A phenylalanine in a loop of the target, with a glutamate as its neighbour, sits where both chains of the starting antibody meet it. The target is a bacterial glyoxalase/fosfomycin resistance/dioxygenase domain-containing protein, and the binder is an Fv, numbered sequentially along each chain. All structures here are computer models, and every binding outcome is a prediction drawn from them.

Target sequence: MIIPNLLVTDIEKSLSFYRDILGMELVVLVSPQKDVSFEGNGAGAAFATLEWKNQNNKNNEAQSGGQIMLQTAQSLADELPIYSSENSPTPSGTIYFRGLSPEIILNKVPQNIIVKGPLQQWYGMNELYLRDPDGYIICVGIPIGNAPQ

Starting binder: VH: DVQLQESGPSLVKPSQTLSLTCSVTGDLISSNVWSWIRKFPGNRLEYMGFVLFYDITGYNPSLKSRISITRDTSKNQYYLDLNSVTTEDTATYYCANSPLKYWGQGTLVTVSA VL: DIVLTQSPATLSVTPGNSVSLSCRASQSIGNSLHWYQQKSHESPRLLIKYANQRLSGIPSRFSGSGSGTDFTLSINSVETEDFGMYFCQQRLQSIFTFGGGTKLEIK

Here is the predicted structure of the unmutated complex.
Amino acid sequence: MIIPNLLVTDIEKSLSFYRDILGMELVVLVSPQKDVSFEGNGAGAAFATLEWKNQNNKNNEAQSGGQIMLQTAQSLADELPIYSSENSPTPSGTIYFRGLSPEIILNKVPQNIIVKGPLQQWYGMNELYLRDPDGYIICVGIPIGNAPQ
Amino acid sequence: DVQLQESGPSLVKPSQTLSLTCSVTGDLISSNVWSWIRKFPGNRLEYMGFVLFYDITGYNPSLKSRISITRDTSKNQYYLDLNSVTTEDTATYYCANSPLKYWGQGTLVTVSA
Amino acid sequence: DIVLTQSPATLSVTPGNSVSLSCRASQSIGNSLHWYQQKSHESPRLLIKYANQRLSGIPSRFSGSGSGTDFTLSINSVETEDFGMYFCQQRLQSIFTFGGGTKLEIK
């Protein structure tokens, strides 16, 4: 399993997107003083982990989709001195959450963060592309049952 | 699917250290928060503590001087050590993930001379 | 420490009837309360998170309500598979505490 660790400017803003819009579950918050919390809005947090569930199987218990980590520049620099506490996010690609359904989250999504979709792609996915608070381009997608062959 | 399995002795003598292992399959131990919980005779549940990445821990204050929770990411296991046990530590011990959704089956540990 | 007090300790019910289980916190915990079911010889099963959010796969006859200090788990039209122990759990603090439990048994 691969877990992306995203450099973010503000964990609270990131949670409003990943938890409150995308419906991911908060696993842990960690403060700059190493205080641990399993709840909160992320204000003053240095690090967070979130988990999402695969939404492809509507009749059964949701399967794990994966996790992401969010970390502030100061916290990352404290852990890995090759980084600077002055770094800002510089997204250059997309992050694809396979198993998050555009249909389930669409009514929570502000129009101004939609980059593309919802749409059916030629490779058999129903997709929605969003911009997160730091400019990361996020795709959520699930398979279409009858993908073109 | 995430599965957790407790293992260790079923009988421990007073004043000794109770040591349990939780083996995890279907998830990487390095990627989550891992907990120990116990259920006493009479159905009372007690949250004992957790371990997460970089071996950050939190312990129930009632156990703080006696408890240690550690992990071995190479074996995908995490551990409970409870020092100086008494008969009051007789309980069924569970391992669980955050947010306490997946639990092991539990292992009964009896503390008796 | 946040103390959770569950009442009643034992609740006898005829299948088909509805019941409510109470959990009271010693201080306000907002909505940071989970409900669990534990049947004999089984591990606890998470039913309701954050006071009122039923997990996927949990029957719709289970519902949760309340906030602050007073919380209720309701079971509409109890079925025979519902008998067992029910626990509330607070998540406001990173060291969780559980209520003493309510035993739901056949009348």
């Amino acid at each position: 399993m691969i877990i992306p660790n995203l450099l973010v400017t503000d964990i609270e803003k990131s949670l409003s997107f990943y938890r409150d819009i995308l419906g991911m579950e908060l696993v842990v918050l960690v403060s700059p003083q190493k205080d641990v919390s399993f709840e909160g809005n992320g204000a003053g947090a240095a690090f967070a982990t979130l988990e999402w569930k695969n939404q492809n199987n509507k009749n059964n218990e949701a399967q794990s989709g994966g996790q992401i980590m969010l970390q502030t520049a100061q916290s990352l620099a404290d852990e890995l001195p090759i980084y600077s506490s002055e770094n800002s996010p510089t997204p250059s690609g997309t992050i694809y959450f396979r198993g998050l359904s555009p249909e389930i989250i669409l009514n929570k999504v502000p129009q101004n963060i939609i980059v593309k979709g919802p749409l059916q792609q030629w490779y058999g996915m129903n997709e929605l592309y969003l911009r997160d608070p730091d400019g990361y381009i996020i795709c959520v997608g699930i398979p279409i049952g009858n993908a073109p062959q | 699917d995430v599965q957790l399995q407790e293992s260790g002795p079923s009988l421990v003598k007073p004043s000794q250290t109770l040591s349990l292992t939780c083996s995890v399959t279907g998830d990487l131990i390095s990627s989550n928060v891992w907990s120990w919980i116990r259920k006493f005779p009479g159905n009372r549940l007690e949250y004992m503590g957790f371990v997460l990445f970089y071996d950050i821990t939190g312990y129930n204050p009632s156990l703080k001087s006696r408890i240690s929770i550690t992990r071995d990411t190479s074996k995908n296991q995490y551990y409970l050590d409870l020092n100086s046990v008494t008969t009051e530590d007789t309980a069924t011990y569970y391992c669980a993930n955050s947010p306490l959704k997946y639990w092991g089956q539990g292992t009964l540990v009896t503390v008796s001379a | 420490d946040i103390v959770l007090t569950q009442s009643p300790a034992t609740l006898s019910v005829t299948p088909g009837n509805s019941v409510s289980l109470s959990c009271r916190a010693s201080q306000s915990i907002g909505n940071s309360l989970h409900w669990y079911q534990q049947k004999s010889h089984e591990s606890p099963r998470l039913l309701i998170k954050y006071a009122n959010q039923r997990l996927s796969g949990i029957p719709s006859r289970f519902s949760g309500s309340g906030s602050g200090t007073d919380f209720t788990l309701s079971i509409n039209s109890v079925e025979t598979e519902d008998f067992g122990m029910y626990f509330c759990q607070q998540r406001l603090q990173s060291i969780f505490t559980f209520g003493g439990g309510t035993k739901l048994e056949i009348k």

That phenylalanine, F38, rests against heavy-chain V33 and F50 and light-chain S94 and F96. The light chain also meets target E39, while CDR-H2 lies across strand residues V28, V36 and F47 of the target.

## Mutant 1: CDR-H2 and CDR-L3

The replacements are heavy-chain Y54W and I56L with light-chain R91F and L92K. Y54 grazes target E79 and I56 grazes target V36; R91 lies against target E39, which L92 only brushes. Predicted verdict: improved binder.

W54 packs on target F47 and E79, and L56 on V30 and K34. F91 and K92 both lie against target E39, with K92 forming a salt bridge, although light-chain S32 and Y50 lose their hold on it. Fuller packing and the charge pair plausibly help, but their shares cannot be separated. This becomes the working design.

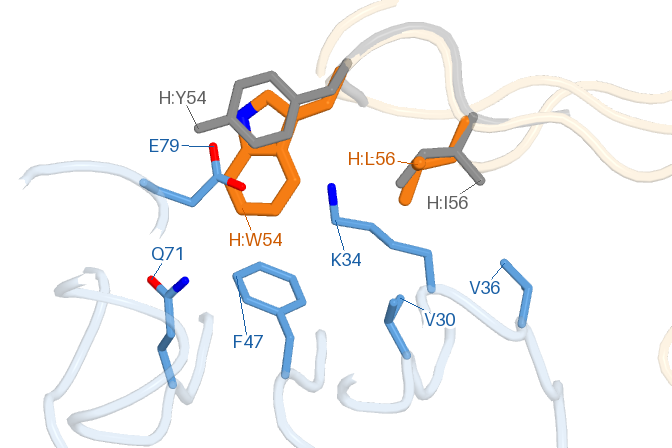
Heavy-chain Y54W and I56L, with old side chains gray, new ones orange and target residues, including V30, K34, F47 and E79, blue. Only one of the repeated predictions is pictured each time, with dashes for its possible hydrogen bonds; some don't hold up in repeat predictions, and the text doesn't count them.

## Mutant 2: CDR-H3

Heavy-chain P99K and K101R replace residues that have no steady target contact in the working design. Together they are predicted to improve binding.

K99 packs on target E25 and hydrogen-bonds to the backbone of L26, while R101 sits near the like charge of target K53. The lysine reaching an acidic spot seems the likelier benefit, though it is not tested alone. Both carry forward.

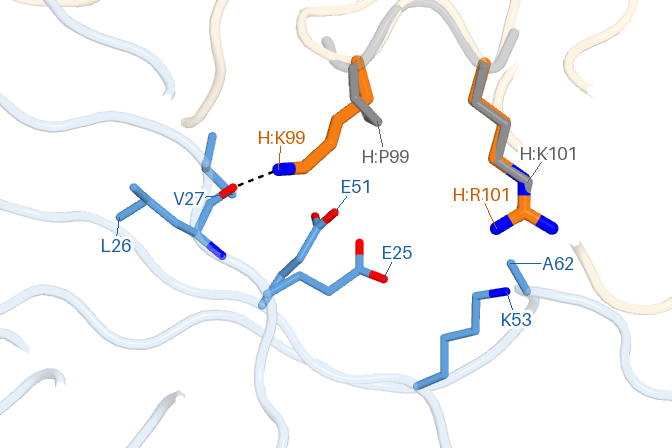
Heavy-chain P99K and K101R with target E25, L26 and K53.

## Mutant 3: heavy-chain 53 and 54

F53V and W54H change two aromatics. F53 covers target V28, V30 and F47; W54 lies on target K34 and E79, hydrogen-bonding to the latter. With both applied, predicted binding goes down sharply.

The model finds no reliable placement for the binder. Shrinking adjacent side chains probably uncovers too much of the hydrophobic strand surface. The working design stands.

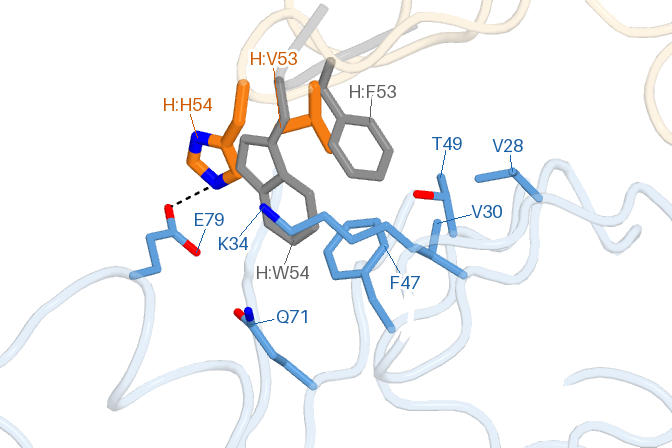
Heavy-chain F53V and W54H with target V28, V30, F47 and E79.

## Mutant 4: heavy-chain 50

Consider F50V, at the ring that packs on target V36 and F38. It is expected to worsen binding greatly.

No trustworthy complex emerges. Valine presumably cannot span the space the ring fills, and F50 stays.

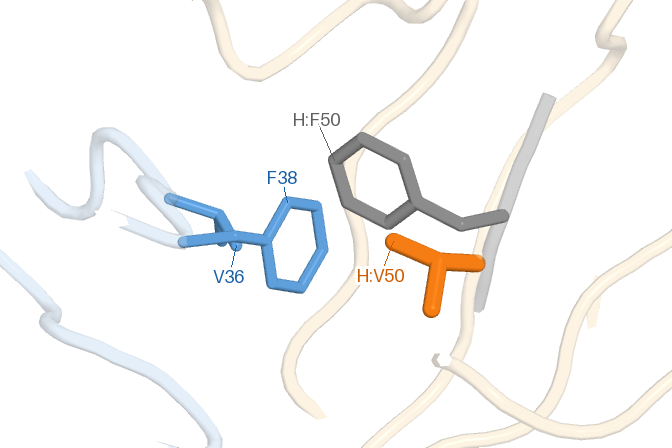
Heavy-chain F50V with target V36 and F38.

## Mutant 5: heavy-chain 29

I29V trims a CDR-H1 residue with no lasting target contact. Relative to the working design, computed affinity is about maintained.

V29 also stays clear of the target, which probably explains the indifference. It is not adopted.

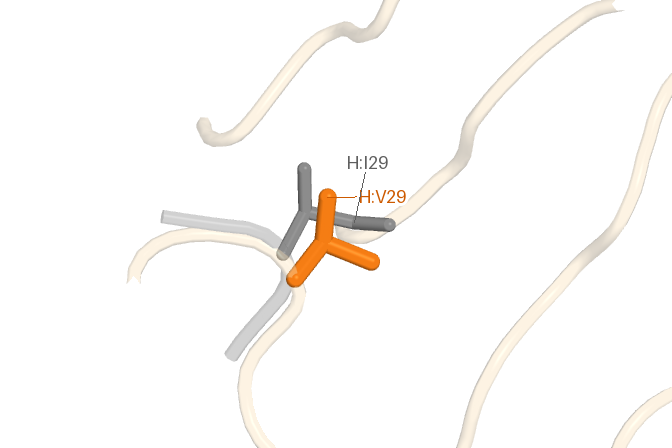
Heavy-chain I29V, with no target residue near enough to draw.

## Mutant 6: heavy-chain 53

F53R puts a charge in place of the ring on target V28, V30 and F47. If the binder takes it on, modelled engagement is enhanced.

R53 keeps the packing on target F47 and adds a salt bridge to E79, while heavy-chain W54 now reaches target V30. Arginine likely suits this border between a hydrophobic strand and an acidic helix residue, offering a long stem to one and a charged tip to the other. R53 joins the working design.

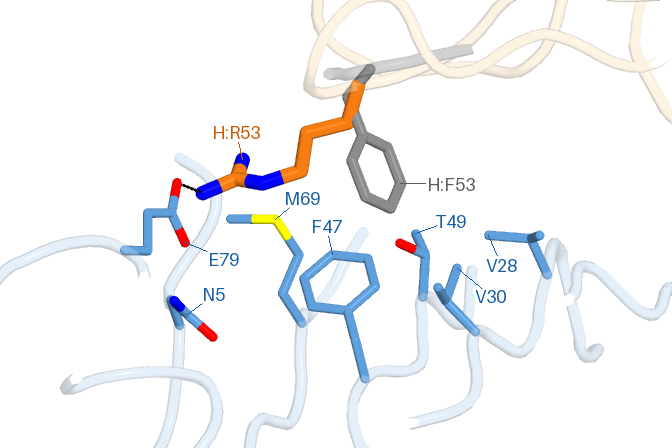
Heavy-chain F53R with target V28, V30, F47 and E79.

## Mutant 7: heavy-chain 29

I29V returns, now alongside R53, with I29 still away from the target. Predicted verdict: roughly equivalent binder.

V29 gains no contact. Heavy-chain L52 leaves target V28 and light-chain S56 loses its hydrogen bond to the backbone of target N60, at little apparent cost. I29 remains.

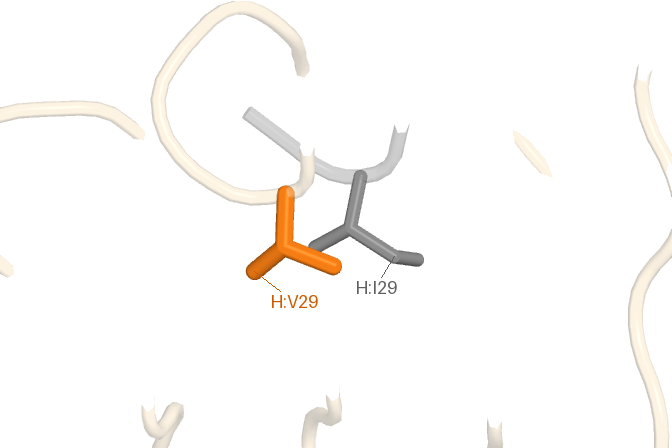
Heavy-chain I29V, again with no target residue in drawing range.

## Mutant 8: CDR-H2, CDR-H3 and CDR-L3

Heavy-chain R53M, L56N and R101K come with light-chain S94T. R53 holds target F47 and E79, L56 packs on target K34 and V36, S94 meets target F38, and R101 has no steady partner. The set is predicted to impair binding severely.

The binder's position becomes uncertain. Methionine cannot form the salt bridge and asparagine brings polarity to a hydrophobic contact, but neither can be singled out. None is kept.

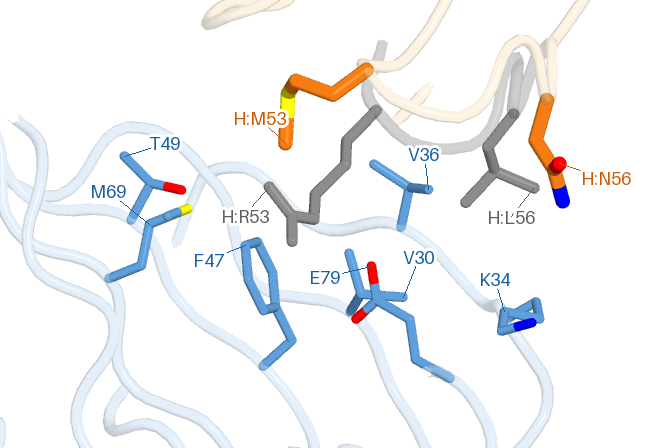
Heavy-chain R53M and L56N laid onto the earlier pose, with target K34, V36, F47 and E79.

## Mutant 9: heavy-chain 53

R53G removes the side chain linking target F47 and E79. Once it is applied, predicted binding falls steeply.

No dependable pose is found. Glycine offers neither packing nor charge and may also loosen the loop. R53 stays.

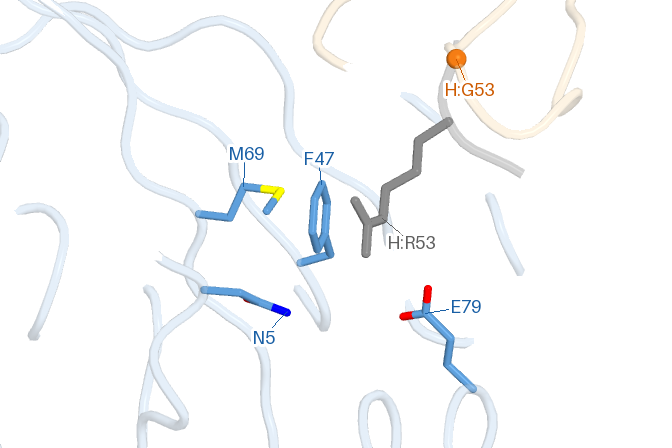
Heavy-chain R53G laid onto the earlier pose, with target F47 and E79.

## Mutant 10: heavy-chain 32 and 50

Consider N32D with F50W. N32 skims target V27 and Q67, and F50 rests on target V36 and F38. The pair worsens binding in the model.

D32 and W50 keep the same partners, but heavy-chain L52 loses target V28 and light-chain S56 its bond to target N60. Those losses also accompany the neutral mutant 7, so the contacts do not explain the decline. The larger ring or the new charge could be responsible, and both are dropped.

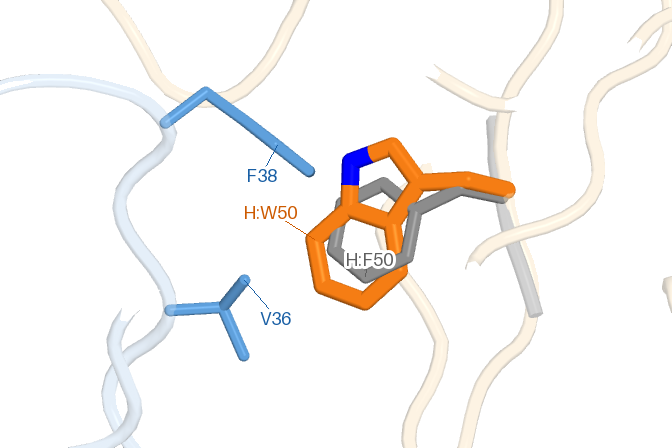
Heavy-chain F50W with target V36 and F38.

## Mutant 11: CDR-H2, CDR-H3, CDR-L1 and CDR-L3

Heavy-chain W54Y and R101E are combined with light-chain S32N and S94V. W54 spans target V30, F47 and E79, R101 lacks a steady contact, S32 brushes target E39, and S94 packs on target F38. Computed affinity decreases greatly.

Y54 retains its hydrogen bond to target E79 but loses V30 and F47, and V94 only skims target V36, S37 and F38. E101 gains a salt bridge with target K53, and N32 packs on target E39. The lost packing may outweigh these gains. The working design is unchanged.

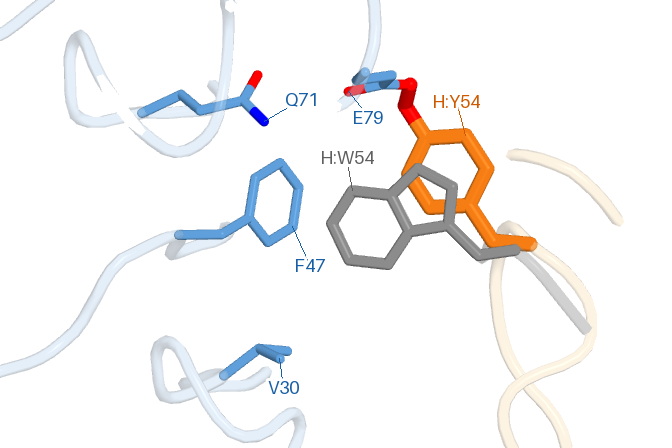
Heavy-chain W54Y with target V30, F47 and E79.

## Mutant 12: heavy-chain 56

L56F enlarges the residue lying on target K34 and V36. With it, engagement is expected to be badly impaired.

The model cannot settle on a complex. A rigid ring is probably too bulky where leucine fits, so L56 stays.

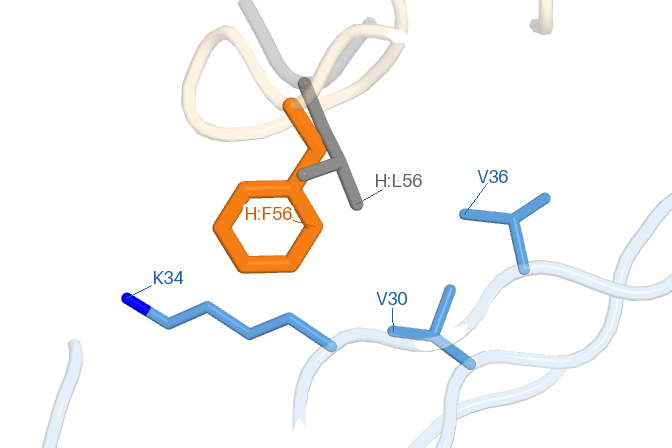
Heavy-chain L56F with target V30, K34 and V36.

## Mutant 13: light-chain 94

S94V, alone this time, replaces the serine against target F38. Predicted verdict: impaired binder.

V94 packs on target V36, S37 and F38. Heavy-chain S31 gains a hydrogen bond to target Q67 and W54 reaches target K34, while light-chain S56 loses its bond to target N60. Broader contact thus brings no predicted benefit; perhaps the branched side chain shifts the fit around F38. S94 is retained.

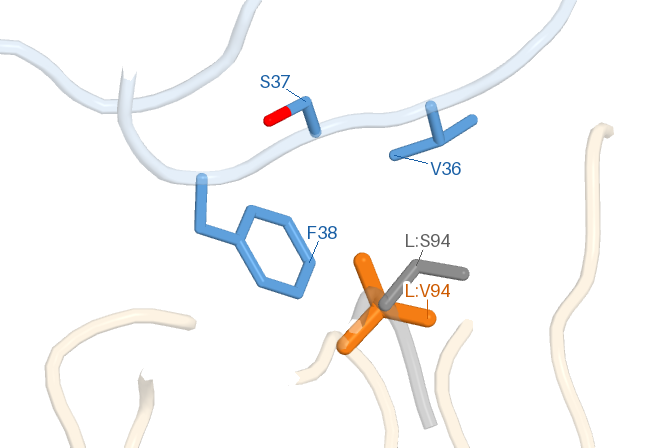
Light-chain S94V with target V36, S37 and F38.

## Mutant 14: heavy-chain 50

F50L puts an aliphatic side chain where the ring meets target V36 and F38. It is predicted to impair binding heavily.

As with valine, there is no reliable pose. Hydrophobicity alone seems insufficient, and the flat phenyl shape probably matters. F50 remains.

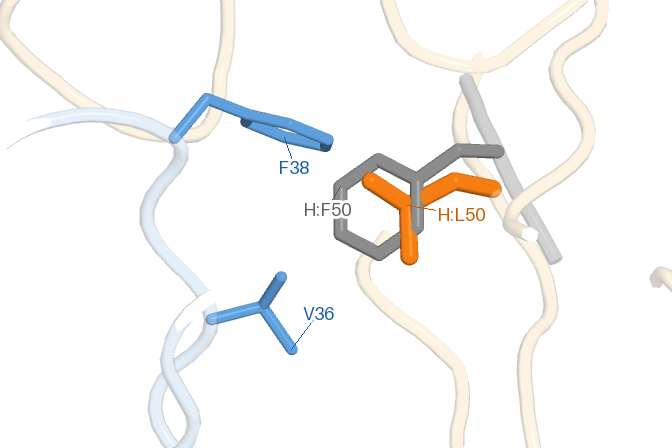
Heavy-chain F50L with target V36 and F38.

## Mutant 15: heavy-chain 52

L52G strips the side chain resting on target V28. If it is applied, modelled binding goes far down.

Docking becomes uncertain. Since mutant 7 tolerates losing the V28 contact, leucine may also support the shape of CDR-H2. L52 is kept.

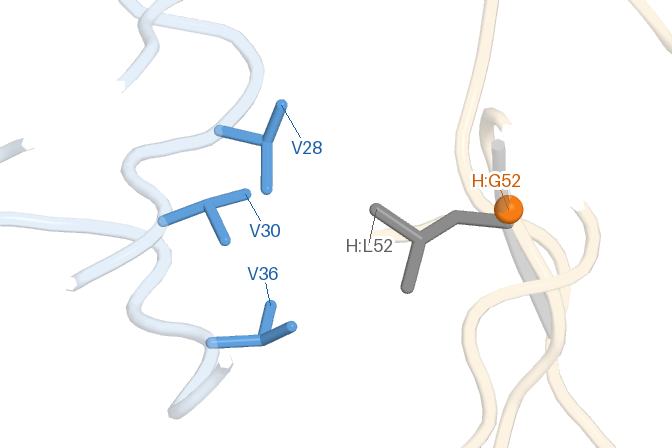
Heavy-chain L52G with target V28, V30 and V36.

## Mutant 16: CDR-H2 and CDR-L3

Consider heavy-chain F50M and R53K with light-chain K92E and S94A. F50 and S94 flank target F38, R53 pairs with target E79, and K92 with target E39. The combination is expected to worsen binding drastically.

No credible complex forms in the model. Losing the ring at 50 and placing an acid beside target E39 are both plausible causes, so this says little about K53 or A94 individually. All are discarded.

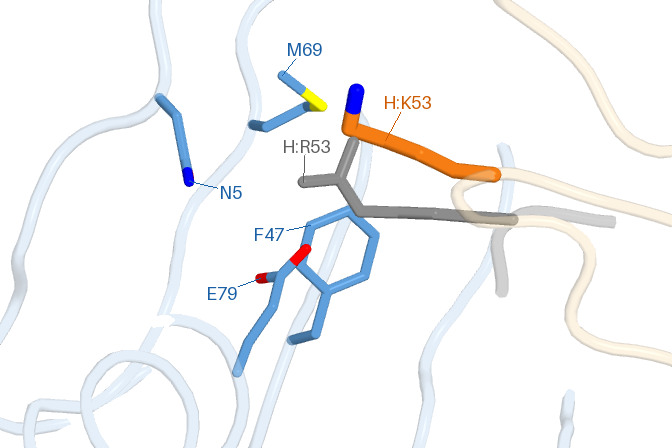
Heavy-chain R53K with target F47 and E79.

## Mutant 17: heavy-chain 54

W54H shrinks the ring system that covers target V30 and F47 and hydrogen-bonds to E79. Against the working design, predicted affinity decreases.

H54 keeps its packing and hydrogen bond with target E79 but, like tyrosine, misses V30 and F47. This suggests that tryptophan's broad face matters beyond the hydrogen bond. W54 stays.

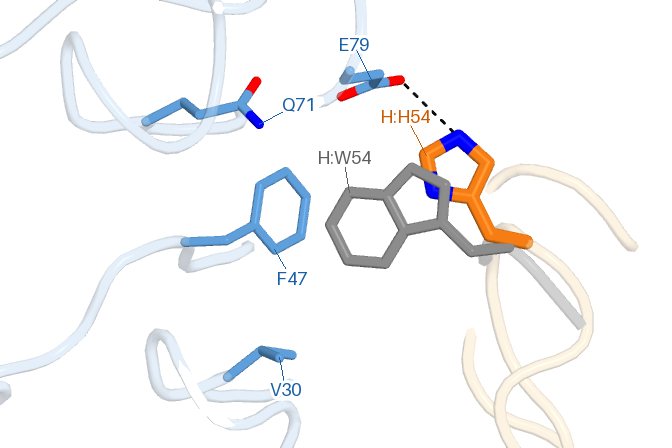
Heavy-chain W54H with target V30, F47 and E79.

## The resulting design

The best design is mutant 6, carrying heavy-chain F53R, Y54W, I56L, P99K and K101R with light-chain R91F and L92K. It is predicted to bind far better than the start, with a confidently modelled interface.

Final binder: VH: DVQLQESGPSLVKPSQTLSLTCSVTGDLISSNVWSWIRKFPGNRLEYMGFVLRWDLTGYNPSLKSRISITRDTSKNQYYLDLNSVTTEDTATYYCANSKLRYWGQGTLVTVSA VL: DIVLTQSPATLSVTPGNSVSLSCRASQSIGNSLHWYQQKSHESPRLLIKYANQRLSGIPSRFSGSGSGTDFTLSINSVETEDFGMYFCQQFKQSIFTFGGGTKLEIK

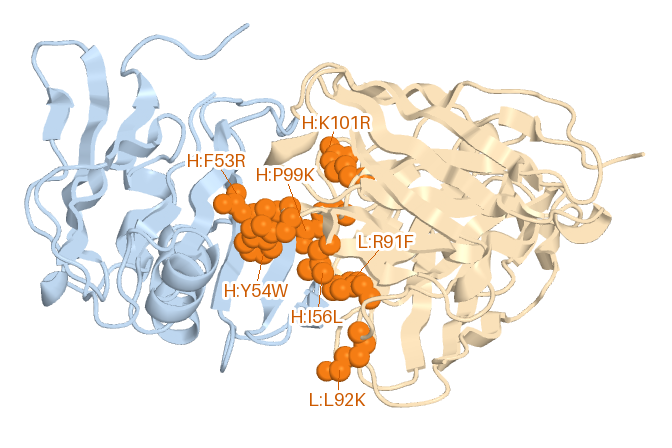
The final complex, with the target pale blue, the binder pale orange and side chains that differ from the start as orange spheres.

## What the target wants

The predictions favor closely fitted hydrophobic packing bordered by positive charges. Around target F38, they prefer phenylalanine at heavy-chain 50 and serine over valine at light-chain 94, supported by heavy-chain V33 and light-chain F96. Across the target's strands, they favor leucine at heavy-chain 52 and 56 and tryptophan at 54.

The target's glutamates each meet basic partners: E79 takes heavy-chain R53, E39 takes light-chain K92 beside F91, and E25 takes heavy-chain K99 and light-chain K49. Of these, only R53 has its predicted benefit isolated.

The models argue against aliphatic residues at heavy-chain 50, glycine at 52 or 53, smaller rings at 54 and phenylalanine at 56. Extra contacts alone do not ensure better predicted binding, and trimming heavy-chain I29, away from the interface, offers no gain.